# Mutating a nanobody against an IclR family regulator

The target is an IclR family transcriptional regulator from Actinomycetes: MTTDTAPHLTDTGEPSGGRATAGANASEKTLLVLEAALTHSRFSKVVESTGLAKATTHRILGTLLGHGFVALAADGSYLPGPKILSLAGRALERIDISAIAQPFVDDLVAKAHCTVHLGVVNGDEIVYLIRSDSDKPYRMPSRVGNAIPLHSSGIGKAVLSGYTDDSLRRFVERAGLAPRTEHTITTLDALRAEVATVRELGYAMDREENVPGLVCVAAPIRDHTRTITYGVSISTLTLEHTIDQVEAMAPMAIETADKISVALGYNA

The starting nanobody, numbered sequentially along its chain, is: QLQLVESGGGLVQAGGSMRLSCAASGTGTIKLVGWHRQAPGKQRELVAKIINGTPSYDDSVKGRFTISRDNTKNTVYLQMNSLKVEDTAVYYCAAVQRSEDMSLYWGQGTQVTVSS

Every structure here is computed, and every statement about binding comes from a prediction of the interface rather than a measurement.

## Step 1: S103R

S103R, in the binder's CDR3, is predicted to weaken binding greatly, and the starting sequence remains the working design. Ser103 only grazes the target's Pro141, yet with arginine the nanobody can no longer be placed reliably on the target. A long, charged side chain probably does not fit here.

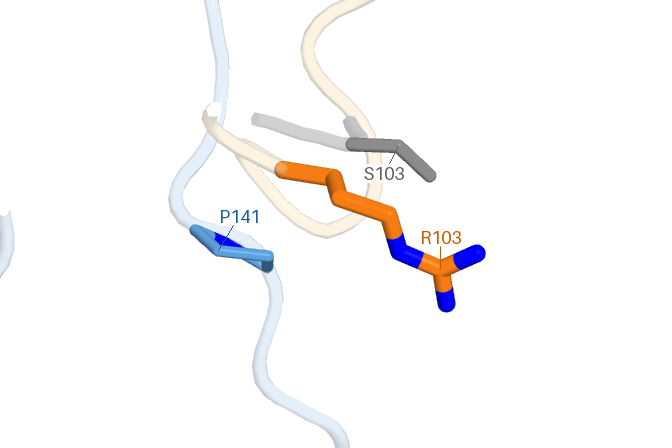
S103R laid onto the earlier design's pose, with the old side chain gray, the new one orange and target Pro141 blue. Dashes in these pictures mark polar contacts in a single prediction; some don't hold up in repeat predictions, and the text doesn't count them.

## Step 2: D101T

The predicted effect of D101T, also in CDR3, is strongly negative, so Asp101 stays. The aspartate forms a salt bridge with the target's Arg143, which neutral threonine cannot reproduce. The variant has no dependable pose, suggesting that this charge pair helps anchor the loop.

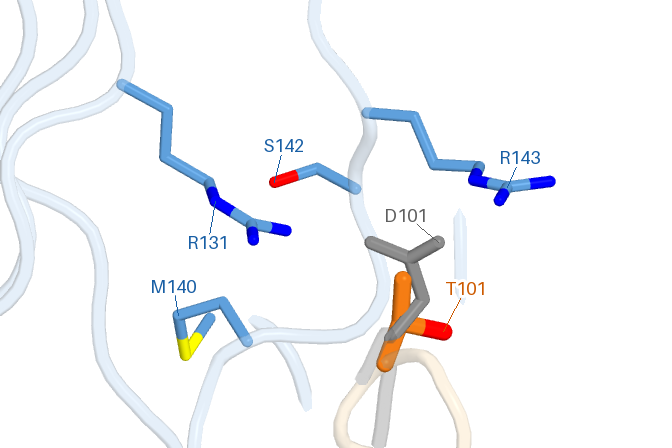
D101T laid onto the earlier pose, with target Arg131, Met140, Ser142 and Arg143.

## Step 3: I51R

With I51R in CDR2, the modelled interaction gets stronger, and the variant becomes the working design. Ile51 rested against the target's Pro137, whereas Arg51 forms a salt bridge with the target's Glu240. The new charge pair may help, though the mutation also removes a hydrophobic side chain, and this comparison cannot separate those effects.

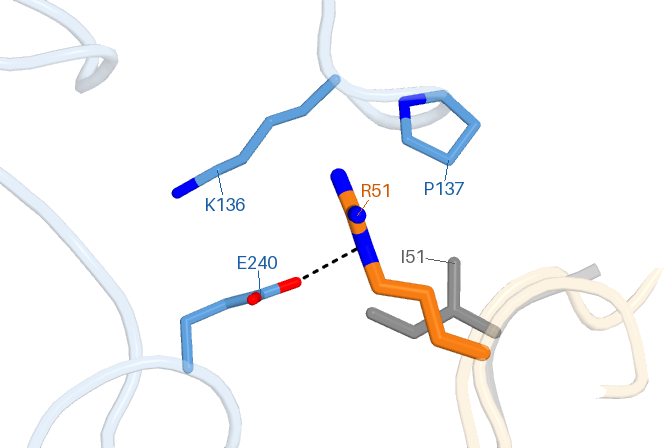
I51R with target Lys136, Pro137 and Glu240.

## Step 4: N52E

N52E, next along CDR2, is predicted to be harmless but brings no clear gain, and it is not kept. Asn52 just brushes the target's Pro137, while the longer glutamate lies against it. Closer contact does not automatically improve a design.

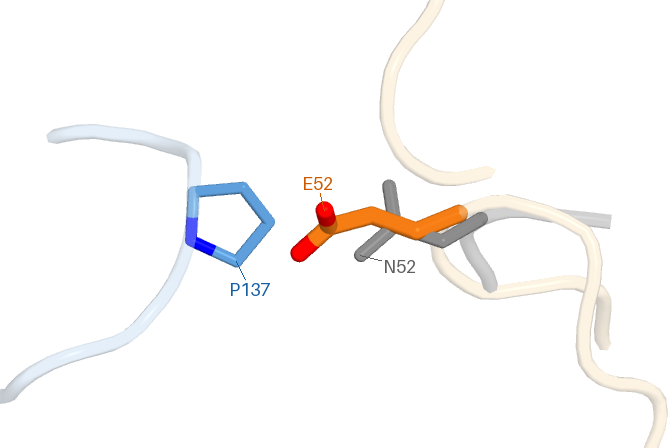
N52E beside target Pro137.

## Step 5: R51S

R51S leaves the modelled interaction about the same, and the working design keeps Arg51. Serine gives up the salt bridge to the target's Glu240 and finds no lasting contact in its place. The gain in step 3 may therefore owe more to replacing isoleucine with a polar residue than to the bridge itself.

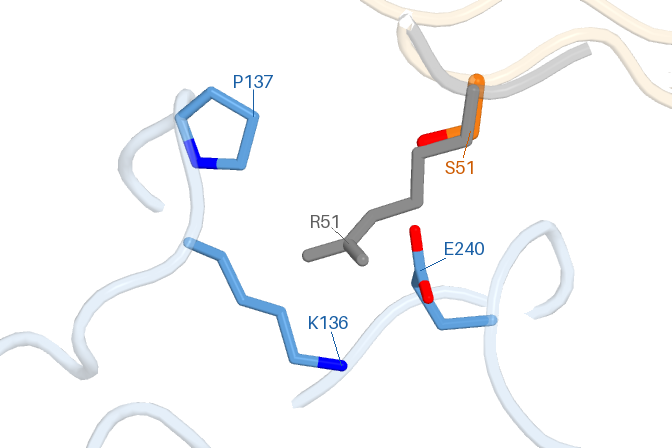
R51S with target Lys136, Pro137 and Glu240.

## Step 6: N52W+R98A

Together, N52W in CDR2 and R98A in CDR3 are predicted to be very harmful, and neither is kept. Both original residues lightly touch the target's Pro137. Trp52 settles against that proline, while Ala98 has no stable contact with the target. Elsewhere, binder Lys31 loses its packing against Pro137, and binder Asp101 loses its salt bridge to target Arg143. These indirect losses may explain the result, but neither mutation can be blamed individually.

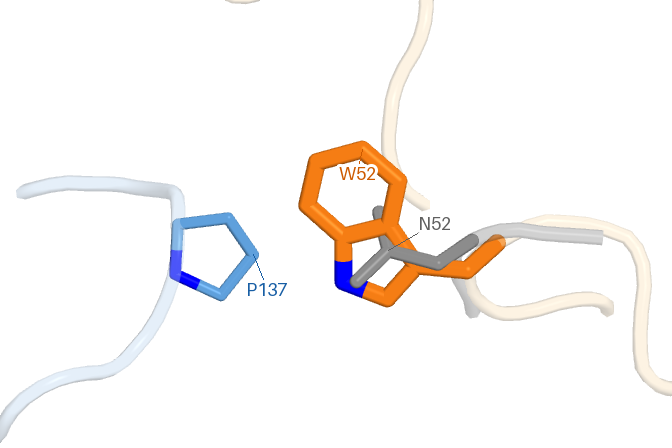
N52W beside target Pro137.

## Step 7: L32G

The modelled interaction gets much weaker with L32G in CDR1, so the mutation is dropped. Leu32 sits against the target's Leu239 and Glu240. Glycine has no side chain to fill that space and also loosens the backbone, either of which could explain why no reliable complex emerges.

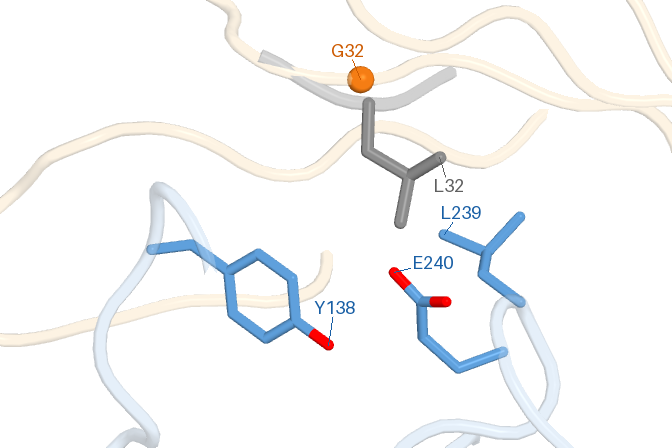
L32G laid onto the earlier pose, with target Tyr138, Leu239 and Glu240.

## Step 8: L32F

L32F is also predicted to weaken binding sharply, and Leu32 stays. Phenylalanine is hydrophobic like leucine, but the variant has no trustworthy placement. The space beside the target's Leu239 and Glu240 seems to select for shape, with a branched side chain fitting better than a larger, flat ring.

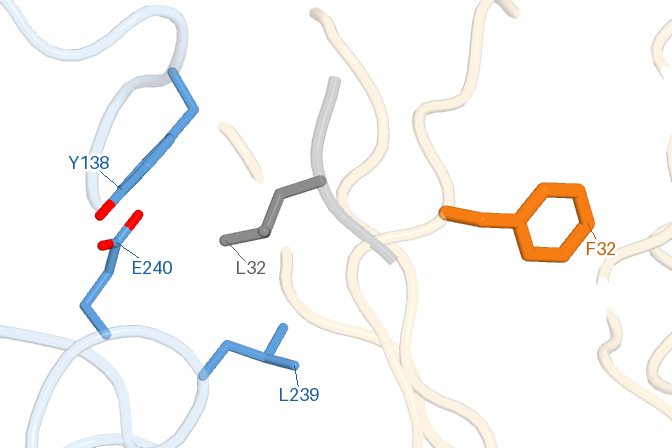
L32F laid onto the earlier pose, with target Tyr138, Leu239 and Glu240.

## Step 9: S103T

S103T has a negative predicted effect and is set aside. In the current working design, Ser103 makes a hydrogen bond to the backbone of the target's Arg139. Threonine retains a hydroxyl but holds no steady contact, perhaps because its extra methyl group turns the hydroxyl away. As in step 1, room appears limited.

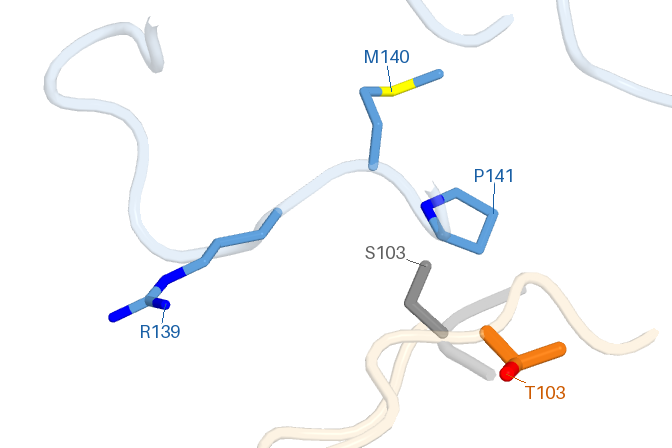
S103T with target Arg139, Met140 and Pro141.

## Step 10: A94L

A94L, at the base of CDR3, is predicted to be harmful and is not carried forward. Alanine and leucine both lie against the target's Leu239. The variant even adds packing, between binder Lys49 and target Leu239 and between binder Leu104 and target Leu214. The contacts do not explain the loss, although crowding is a possibility.

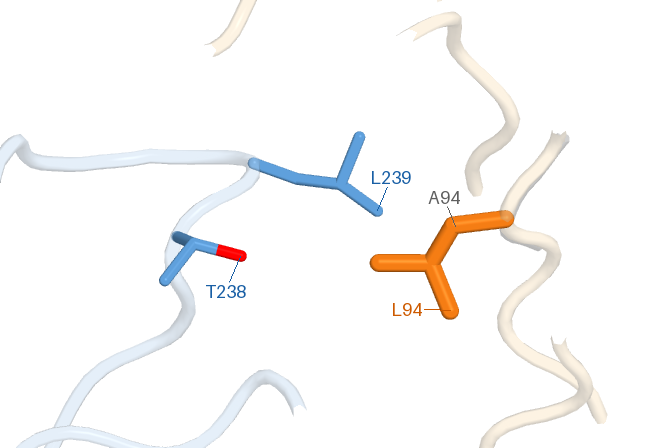
A94L with target Thr238 and Leu239.

## Step 11: K31V

K31V in CDR1 is predicted to strengthen binding and joins the working design. Lys31 leaned on the target's Pro137, and Val31 meets both Pro137 and Tyr138. A compact, nonpolar side chain plausibly suits these rings better than a flexible, charged one.

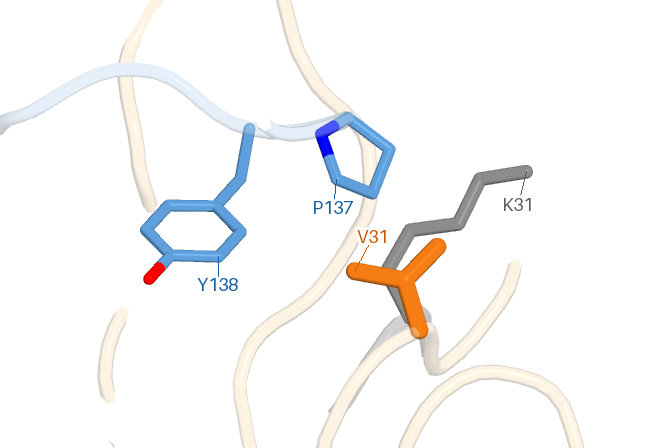
K31V with target Pro137 and Tyr138.

## Step 12: L32Y+L104I

Combining L32Y in CDR1 with L104I in CDR3 makes the modelled interaction far weaker, so both leucines stay. Leu32 now nestles among the target's Tyr138, Leu239 and Glu240, and Leu104 covers the target's Gly213. The variant cannot be positioned with confidence. Step 8 makes the aromatic ring at position 32 a reasonable suspect, but L104I is not tested alone and may contribute.

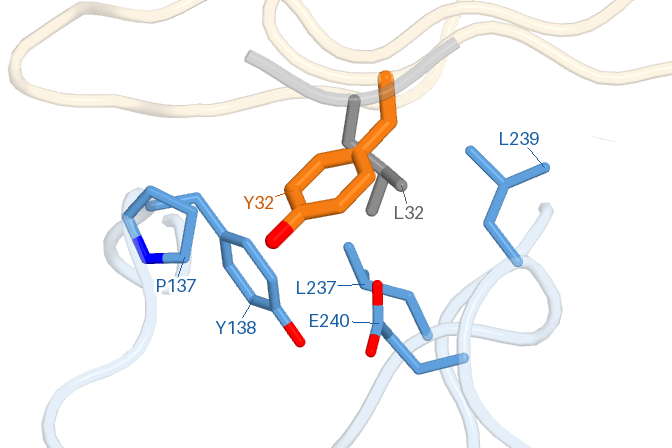
L32Y laid onto the earlier pose, with target Pro137, Tyr138, Leu237, Leu239 and Glu240.

## Step 13: G34I

G34I in CDR1 has a large negative predicted effect and is discarded. Gly34 makes only glancing contact with the target's Leu239, and the isoleucine variant yields no convincing pose. Glycine may be valuable here because it leaves room for that leucine.

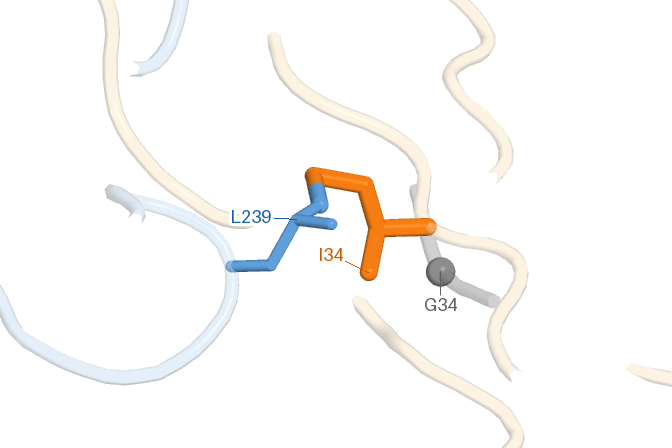
G34I laid onto the earlier pose, with target Leu239.

## Step 14: Q97S

The predicted effect of Q97S in CDR3 is neutral, and the working design is unchanged. Glutamine and serine each just skim the target's Tyr138, so shortening the side chain apparently removes little that matters.

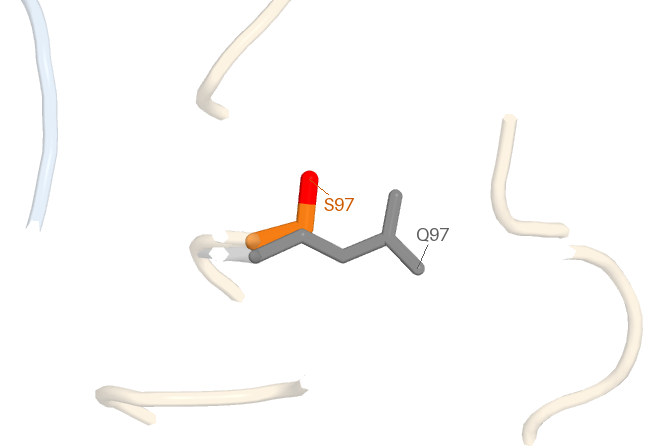
Q97S, with no target residue close enough to be drawn.

## Step 15: N52E+Q97T

The pair N52E+Q97T is predicted to be helpful, and both mutations enter the working design. Glu52 presses against the target's Pro137, which Asn52 hardly reached, while Thr97 stays as marginal to the target's Tyr138 as Gln97 was. However, N52E made the same contact without benefit in step 4, before Val31 was present, and Q97T is not tested alone. The contacts do not settle the cause, so the credit belongs to the pair.

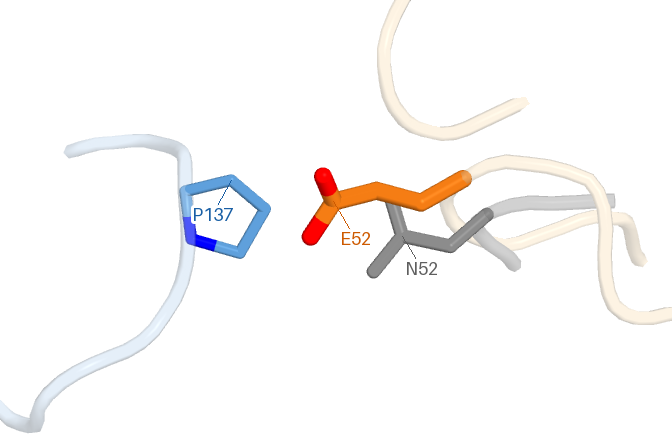
N52E next to target Pro137.

## Step 16: A94I

With A94I the modelled interaction gets weaker, and Ala94 is retained. Isoleucine contacts the target's Leu239 just as alanine does, so no lost contact accounts for the result. Since leucine also fared worse here, the likeliest reading is that the position needs a small side chain.

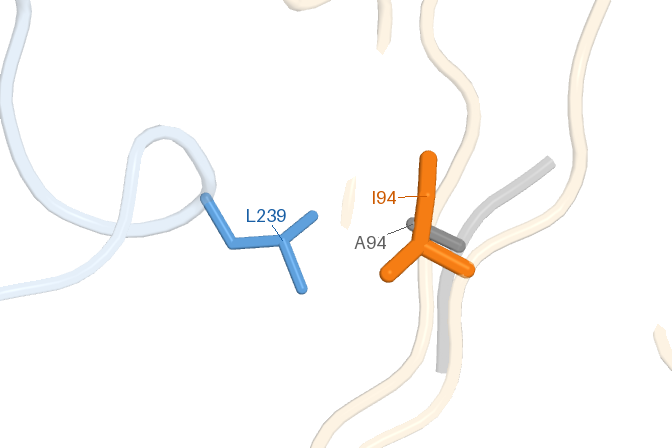
A94I beside target Leu239.

## The final design: K31V+I51R+N52E+Q97T

The best design overall is the one from step 15. It is predicted to bind much more strongly than the starting nanobody, and its interface is modelled with confidence.

Its sequence is: QLQLVESGGGLVQAGGSMRLSCAASGTGTIVLVGWHRQAPGKQRELVAKIREGTPSYDDSVKGRFTISRDNTKNTVYLQMNSLKVEDTAVYYCAAVTRSEDMSLYWGQGTQVTVSS

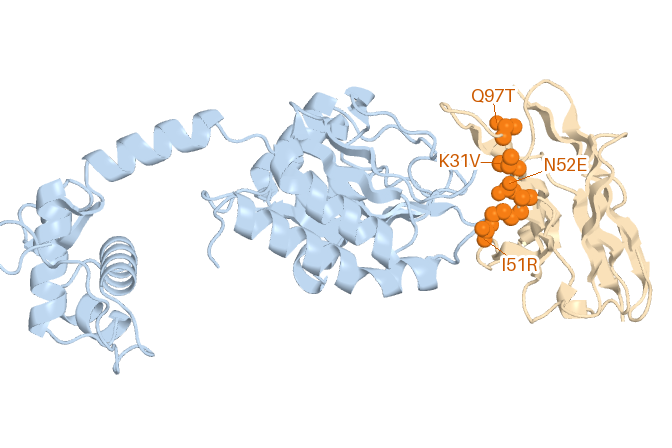
The whole final complex, with the target pale blue, the binder pale orange and the side chains that differ from the start shown as orange spheres.

## What this target wants from a binder

The predictions favor a close fit around the target's Leu239, supplied by the binder's Leu32 and Ala94 and its framework residues His36 and Leu46. Size matters here: they favor leucine over glycine or an aromatic ring at 32, glycine over isoleucine at 34, and alanine over leucine or isoleucine at 94. Polar contacts border this patch. Binder His36 hydrogen-bonds to target Thr238, and binder Lys49 hydrogen-bonds to the Leu239 backbone and pairs with target Glu240.

Along the target loop from Pro137 to Arg143, the favored design uses nonpolar packing from Val31, Val96 and Met102, an acidic Asp101 facing Arg143, and a small serine at 103. Binder Leu104 and Trp106 cover the target's Pro212–Gly213 stretch, and binder Arg44 pairs with target Glu208, though no step tests these contacts individually.

The edge of the interface is more tolerant. At binder position 51, arginine is favored over isoleucine, and serine does about as well as arginine. Glu52 and Thr97 are favored together. The predictions argue against removing the charge at 101, reshaping Leu32, or adding bulk at 34, 94 or 103, even where the small residue seems to do little.